Interviewer: The target is 6-phosphogluconolactonase from Gammaproteobacteria.

Target sequence: SFLDHAPAATFIPLVRPGKQLPECVHTANLQATHAEPACLAVMGMGGDGHTASLFPGSTDLPKALASPQPYASLDATGCPGANQWPLRITLTPAGLAPIPTRLLLLRGKQKLDVLQAALAGEDISEYPIRVALQQPGPRLRVHWCR

Starting binder: MKIIVLDDNGDDDTMIILSKKGSEKDQKKLLKVIDKFFEKLEKSDEPDEDMETIISKLLSIIIKFMEKL

Predicted starting complex, target first:
Amino acid sequence: SFLDHAPAATFIPLVRPGKQLPECVHTANLQATHAEPACLAVMGMGGDGHTASLFPGSTDLPKALASPQPYASLDATGCPGANQWPLRITLTPAGLAPIPTRLLLLRGKQKLDVLQAALAGEDISEYPIRVALQQPGPRLRVHWCR
Amino acid sequence: MKIIVLDDNGDDDTMIILSKKGSEKDQKKLLKVIDKFFEKLEKSDEPDEDMETIISKLLSIIIKFMEKL
Repeated sequence: SFLDHAPAATFIPLVRPGKQLPECVHTANLQATHAEPACLAVMGMGGDGHTASLFPGSTDLPKALASPQPYASLDATGCPGANQWPLRITLTPAGLAPIPTRLLLLRGKQKLDVLQAALAGEDISEYPIRVALQQPGPRLRVHWCR
Repeated sequence: MKIIVLDDNGDDDTMIILSKKGSEKDQKKLLKVIDKFFEKLEKSDEPDEDMETIISKLLSIIIKFMEKL
């Protein structure tokens, strides 16, 4: 575990045992106002173009995309890539925007094809990774592995 | 340093946010460390590793660098 290599690091859980999701989201947003600024986001992308838990097709997606807060809840029921845990806390575009270094890690030709499709348009609801491709500020760094 | 891990049910959904105060110069040094990691990974003769392992190795290097700040 990488935890064994970082004794000075503090891992902050967003979903807390015994807490309802709205309370967890509230706590996450409150902690974000008191924390040191985020300096790095390490990101993935699904085959449907989602990043974080911003799933295309979720009825909560418009709310998350429009939120001024760094975190929002999202119900990913029925979305591609969602597992048996469809209720998620996601970083929002507002939460991602101030992070100066954003790193996108991709593997395989299929993921590269999805990224290329996302670069060809602007509708964030279609390919939510576009939120990271289109935000002003520091460029997204992409590392692709075969 | 504070680390937030989102959606850790696979490498496709994982997002990791690191928070530590640092200068713009520190940020540039961090980017060089990251670039060197991927340069070595690209040149490696080792079998393809899964994304979880790559992320773990990357985070270990980043955390060690940031602890020196």

Designer: All structures and binding effects here are predicted; none are measured.

Interviewer: The first mutant changes the binder by I3Y, I4T, I17F and L59M. Ile3 touches target Ala9 and Phe11, Ile4 touches Leu14, Ile17 touches Tyr71 and Leu91, and Leu59 touches Phe2. Is predicted binding better, or not?

Designer: Not. It's worse, so the parent sequence stays. Phe17 lies against target Leu40 and Val42 instead, while Thr4 and Met59 lose their original packing. Any of the swaps could be responsible.

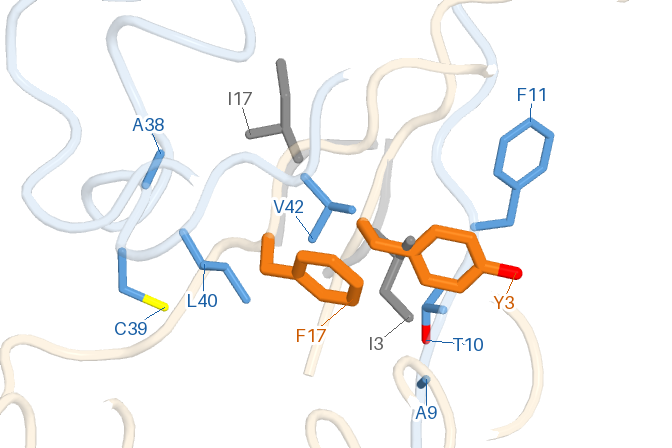
I3Y and I17F near target Phe11, Leu40 and Val42, with old side chains gray, new ones orange and target residues blue. Only one of the repeated predictions is pictured each time, with dashes for its possible hydrogen bonds; some don't hold up in repeat predictions, and the text doesn't count them.

Interviewer: Binder Ile17 rests on target Tyr71 and Leu91, Lys20 grazes Pro37, and Leu31 and Asp35 both meet Arg141. What are I17R, K20Y, L31F and D35I likely to do to binding?

Designer: Likely diminish it greatly. No reliable pose emerges. Putting charge into a greasy site and removing Asp35's salt bridge are both plausible causes.

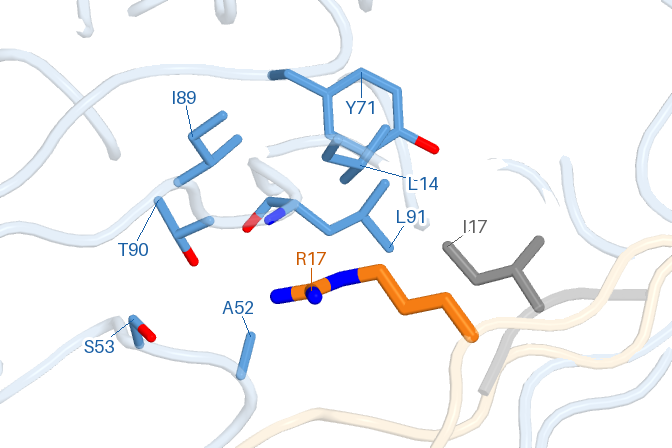
I17R laid onto the earlier pose, near target Tyr71 and Leu91.

Interviewer: Binder Ile3, in the first strand, touches target Ala9 and Phe11. After I3V alone, does predicted binding go down?

Designer: No, it stays level, and the swap isn't kept. Valine loses target Ala9 but retains Phe11 and the backbone hydrogen bonds to Thr10 and Ile12, which apparently suffice.

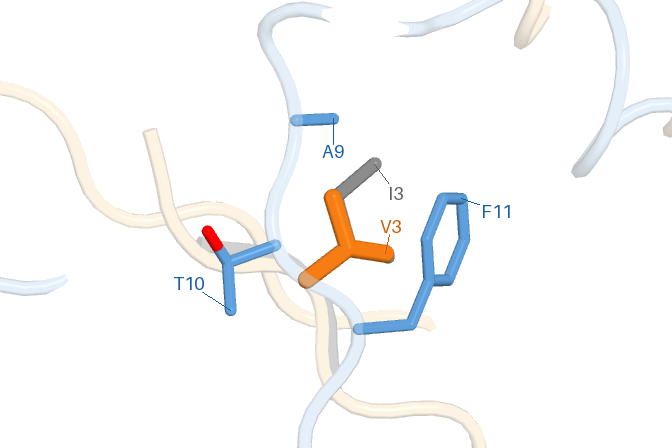
I3V beside target Ala9, Thr10 and Phe11.

Interviewer: Binder Asp50 and Ile54 only brush target Arg107. Are D50N and I54M expected to improve binding, or be a liability?

Designer: Neither; they're neutral and left behind. Met54 reaches target Leu105 to no evident benefit, and Asn50 remains peripheral.

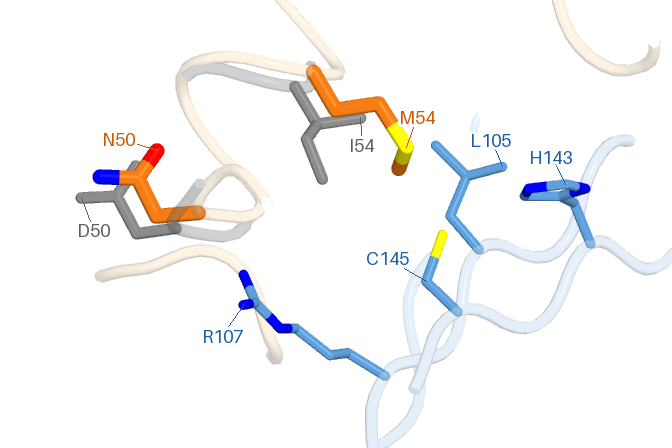
I54M and D50N near target Leu105 and Arg107.

Interviewer: Next are M1W, N9Q, M51R and E67R. Binder Met1 pairs with target Thr10, Asn9 skims Arg88, Met51 covers Leu105 through Arg107, and Glu67 touches Ala8. What's the predicted effect on binding?

Designer: Negative, and strongly. Gln9 gains target Trp85, but Arg51 trades packing for hydrogen bonds to the backbone of Met43 and Leu105. A positive charge may suit that nonpolar patch beside target Arg107 poorly, though it isn't tested alone.

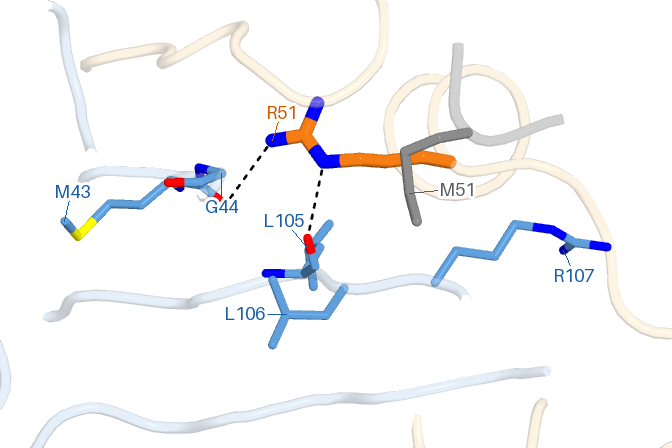
M51R near target Met43, Leu105 and Arg107.

Interviewer: Binder Ile4 leans on target Leu14, and Met66 on Cys39. Do I4R and M66F disrupt the modelled association?

Designer: No, it's essentially unaffected, and neither is kept. Arg4 stretches across target Ile12, Leu14 and Tyr71 and hydrogen-bonds to Gln31, while Phe66 stays on Cys39. Extra contacts needn't bring a gain.

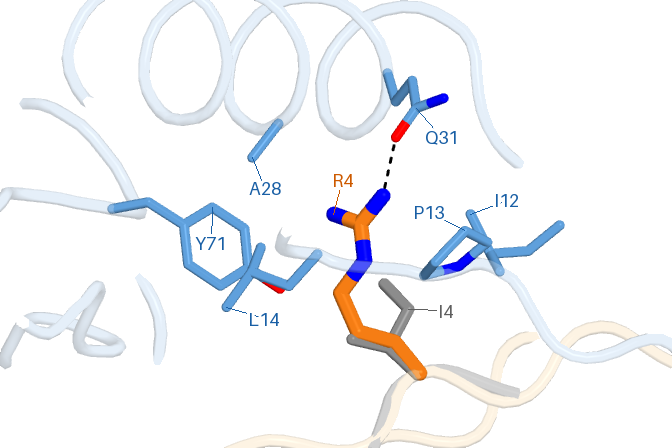
I4R among target Ile12, Leu14, Gln31 and Tyr71.

Interviewer: Binder Ile4 touches target Leu14, and Phe38, in the first helix, sits on Leu105 and His143. Is predicted binding better after I4P and F38L?

Designer: No, it's far worse. Pro4 hardly reaches the target, and Leu38 exchanges target Leu105 for Leu103. Proline lacks a backbone NH and may distort the strand, while leucine offers less surface than the ring.

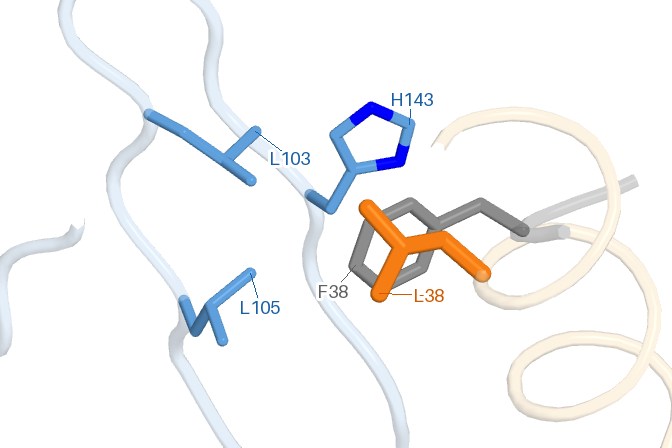
F38L near target Leu103, Leu105 and His143.

Interviewer: Binder Leu58, in the second helix, only grazes target Leu103 and Leu105. What's L58N likely to do to binding?

Designer: Likely diminish it severely; the complex has no dependable pose. Such faint contacts don't explain that. Leucine may support the binder's own core, where a polar asparagine would be costly.

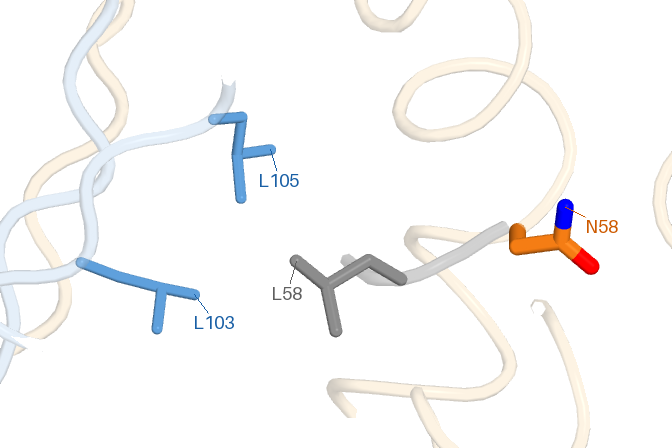
L58N laid onto the earlier pose, near target Leu103 and Leu105.

Interviewer: Binder Ser19, in the second strand, makes faint contact with target Glu36 through Cys39. After S19R, does predicted binding drop?

Designer: No, it rises, and this mutant becomes the parent sequence. Arginine lies along the target loop from Ala35 to Ala38 and hydrogen-bonds to Glu36's backbone, while binder Lys20 gains a backbone bond to target Pro37. The long, polar-tipped side chain seems to fasten a loop that serine scarcely reaches.

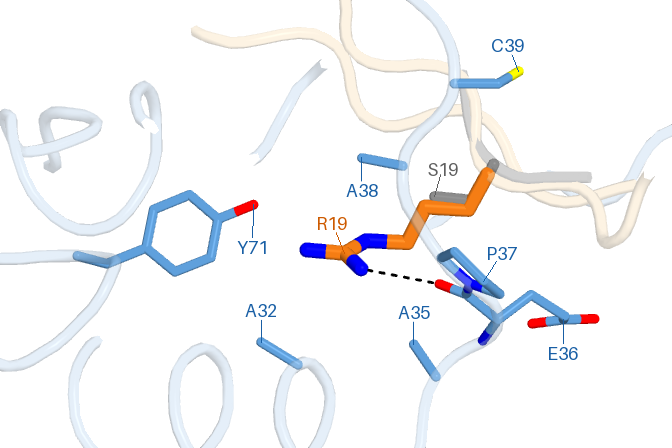
S19R along target Ala35, Glu36, Pro37 and Ala38.

Interviewer: Now D12Q, L18A, R19D and I55V. Binder Asp12 forms a salt bridge with target Lys111, Leu18 pairs with Cys39 and Leu40, Arg19 holds that loop, and Ile55 brushes Leu105. A predicted improvement, or a liability?

Designer: A major liability. The pose shifts, Ala18 and Asp19 have no lasting contacts, and the binder's first strand loses its pairing with target Thr10. Several anchors go together, so the blame can't be divided.

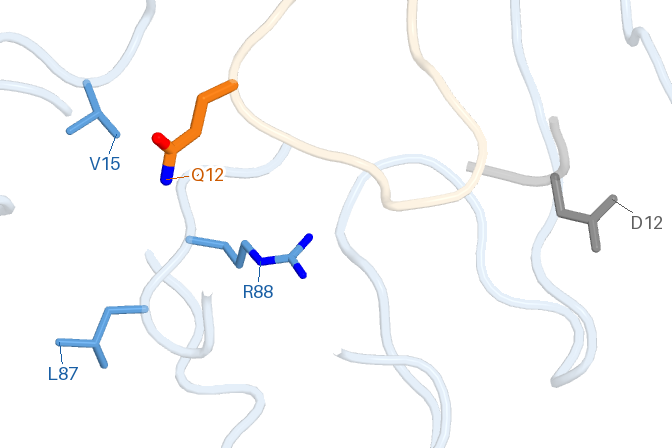
D12Q with the old binder laid onto the new pose, near target Val15, Leu87 and Arg88.

Interviewer: Binder Ile4 touches target Leu14, and Ile16 pairs with Val42 through its backbone. What's the computed effect of I4E and I16V on binding?

Designer: Neutral, so the parent sequence stands. Glu4 hydrogen-bonds to target Tyr71, and Val16 preserves the pairing, as suits a strand-friendly residue. Position 4 appears to tolerate either charge.

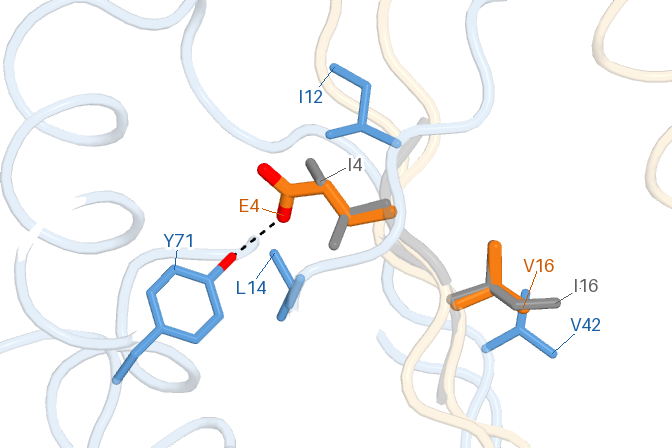
I16V and I4E near target Leu14, Val42 and Tyr71.

Interviewer: Binder Phe38 still covers target Leu105 and His143. Does F38N alone disrupt the modelled association?

Designer: Yes, it's weakened. Asparagine keeps target His143 but loses Leu105, suggesting that the ring's nonpolar coverage matters.

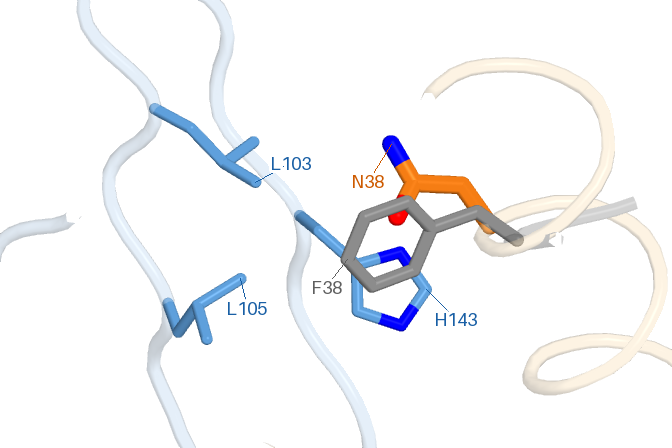
F38N near target Leu103, Leu105 and His143.

Interviewer: Take D13W, I17W, K21N and D48W. Binder Asp13 hydrogen-bonds to target His50, Ile17 touches Tyr71 and Leu91, Lys21 skims Glu36, and Asp48 skims Arg146. Is predicted binding better, or not?

Designer: Not. It's much worse. Trp13 loses the bond to target His50, Trp17 leaves isoleucine's site, and binder Thr14 no longer pairs with target Gly44. The bulky rings may crowd the second strand out of position.

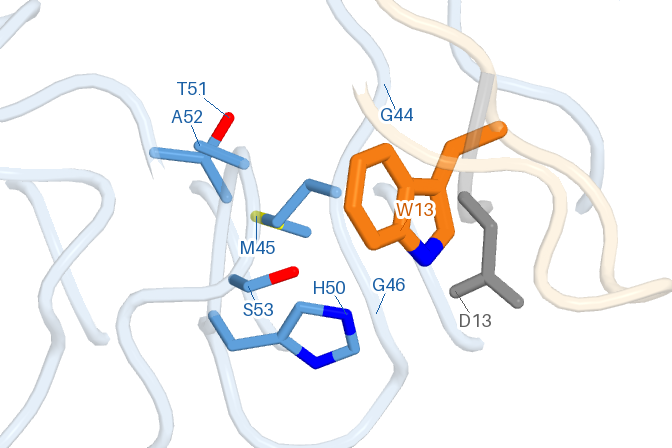
D13W with the old binder laid onto the new pose, near target Gly44 and His50.

Interviewer: Binder Val5 touches target Phe11, and Arg19 runs along Ala35 to Ala38. What are V5F and R19W likely to do to binding?

Designer: Likely diminish it sharply. Phe5 adds target Phe2, but Trp19 pairs with Cys39 and Leu40, and binder Lys20 loses its bond to target Pro37. That hints at a slipped strand, though either swap could contribute.

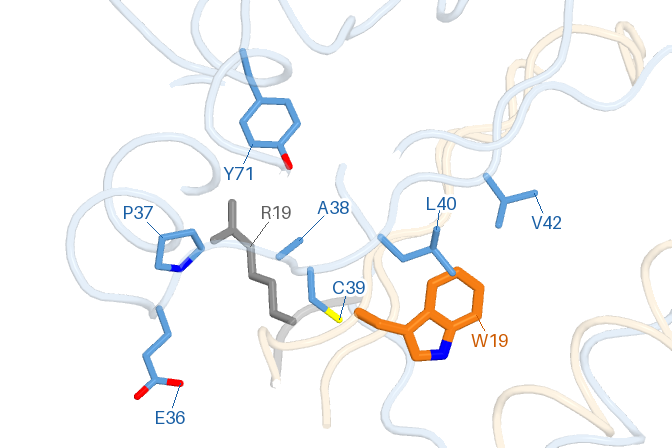
R19W near target Pro37, Cys39, Leu40 and Val42.

Interviewer: Binder Ile63 rests on target Phe2 and Ala6. After I63V, does predicted binding go down?

Designer: No, it holds level, and the swap is set aside. Valine only brushes target Ala6 and Ala8, so the lost packing probably contributes little.

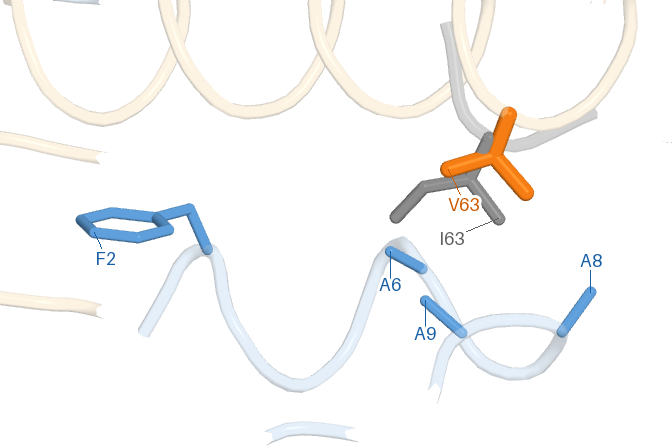
I63V near target Phe2, Ala6 and Ala8.

Interviewer: Binder Asn9 now touches target Trp85, and Phe38 touches Leu105 and His143. Are N9Q and F38Y expected to help binding, or be a liability?

Designer: They're a large liability. Both residues keep their partners, so the contacts don't explain it. Tyrosine's hydroxyl might be awkward to bury, but N9Q also appears in an earlier mutant that fares badly.

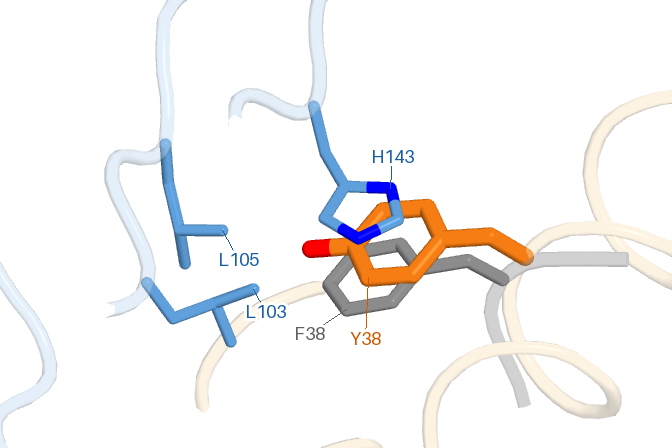
F38Y near target Leu103, Leu105 and His143.

Interviewer: Binder Lys2 touches target Ile12 and forms a salt bridge with Glu36, while Leu59 now has no consistent partner. What's the predicted effect of K2Q and L59I on binding?

Designer: Positive, and both enter the parent sequence. Gln2 keeps target Ile12 without the salt bridge, and Ile59 just grazes Val42. Binder Arg19 trades its bond to target Glu36 for one to Tyr71. The benefit may be indirect, and neither swap is isolated.

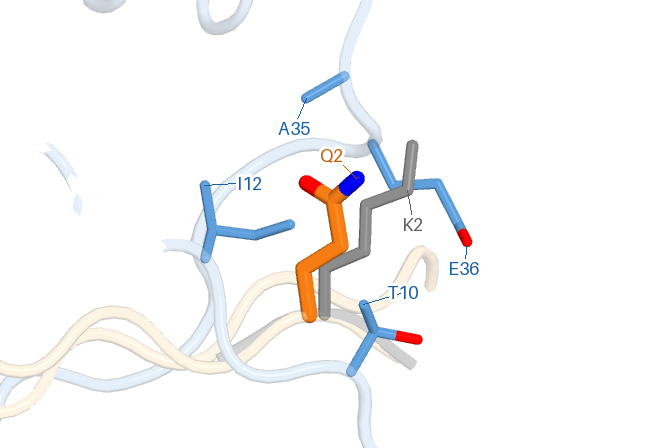
K2Q near target Thr10, Ile12 and Glu36.

Interviewer: Binder Ile34 touches target Leu103, while Phe38, Met51 and Ile55 converge on Leu105. Do I34V, F38E, M51F and I55S disrupt the modelled association?

Designer: Yes, severely. Val34 and Phe51 keep their contacts, and Glu38 gains a salt bridge with target Arg141, but Glu38 and Ser55 both stop packing against Leu105. The new charge pair probably can't replace that hydrophobic cover.

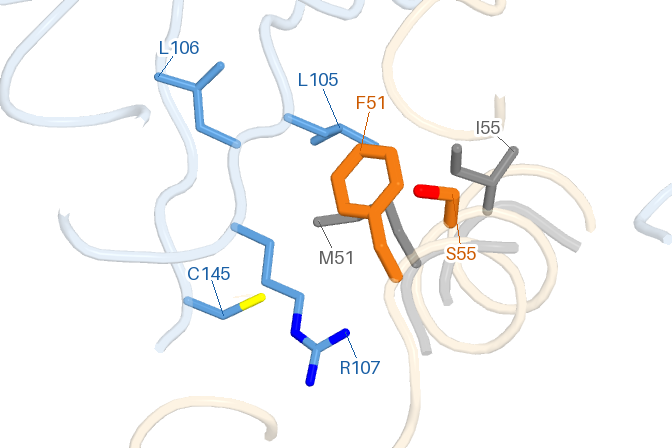
M51F and I55S near target Leu105, Leu106 and Arg107.

Interviewer: Consider T14I, L31N, M51I and S56K. Binder Thr14 pairs with target Gly44, Leu31 touches Thr101 and Arg141, Met51 covers Leu105 through Arg107, and Ser56 now lacks a stable contact. Is predicted binding better, or not?

Designer: Better, yes, and all four are kept. Ile14 preserves the pairing, Asn31 hydrogen-bonds to target Thr101, Ile51 stays on Leu105 and Arg107, and Lys56 lies against Phe2. Binder Asp11 engages target Lys111 as Asp12 lets go. Asparagine may suit its polar surroundings, but no swap earns individual credit.

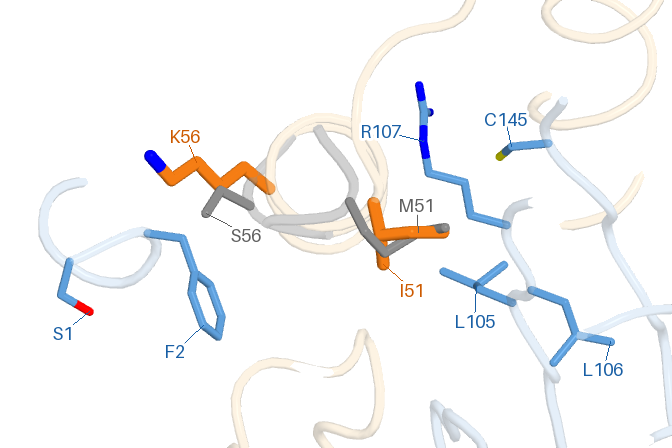
M51I and S56K near target Phe2, Leu105 and Arg107.

Interviewer: Which design is best overall?

Designer: That last mutant, carrying K2Q, T14I, S19R, L31N, M51I, S56K and L59I. It's predicted to bind far better than the start, with a confidently modelled interface.

Final binder: MQIIVLDDNGDDDIMIILRKKGSEKDQKKLNKVIDKFFEKLEKSDEPDEDIETIIKKLISIIIKFMEKL

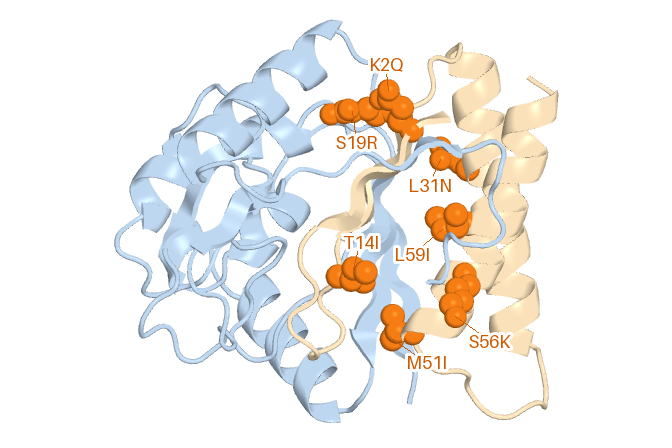
The whole final complex, target pale blue and binder pale orange, with side chains that differ from the start as orange spheres.

Interviewer: What does this target want from a binder?

Designer: The predictions favor two strands paired through their backbones, one with target Thr10 and Ile12, the other with Cys39, Leu40, Val42 and Gly44. Binder Met15 and Ile17 supply nonpolar packing on target Leu91, and arginine at binder position 19 holds the loop around target Pro37.

On the helices, they favor binder Phe38 and aliphatic residues at 51 and 55 over target Leu105, with Leu58 retained. Polar residues complete the interface: binder Asp11 meets target Lys111, Asp13 meets His50, Asn31 meets Thr101, and Asp35 meets Arg141.

Binder positions 3, 4, 16 and 63 tolerate some change. The predictions argue against asparagine at 58 and replacing Phe38. Less certainly, since those swaps come in groups, they suggest avoiding proline at 4, bulky or charged residues at 17, aspartate or tryptophan at 19, and charge at 51.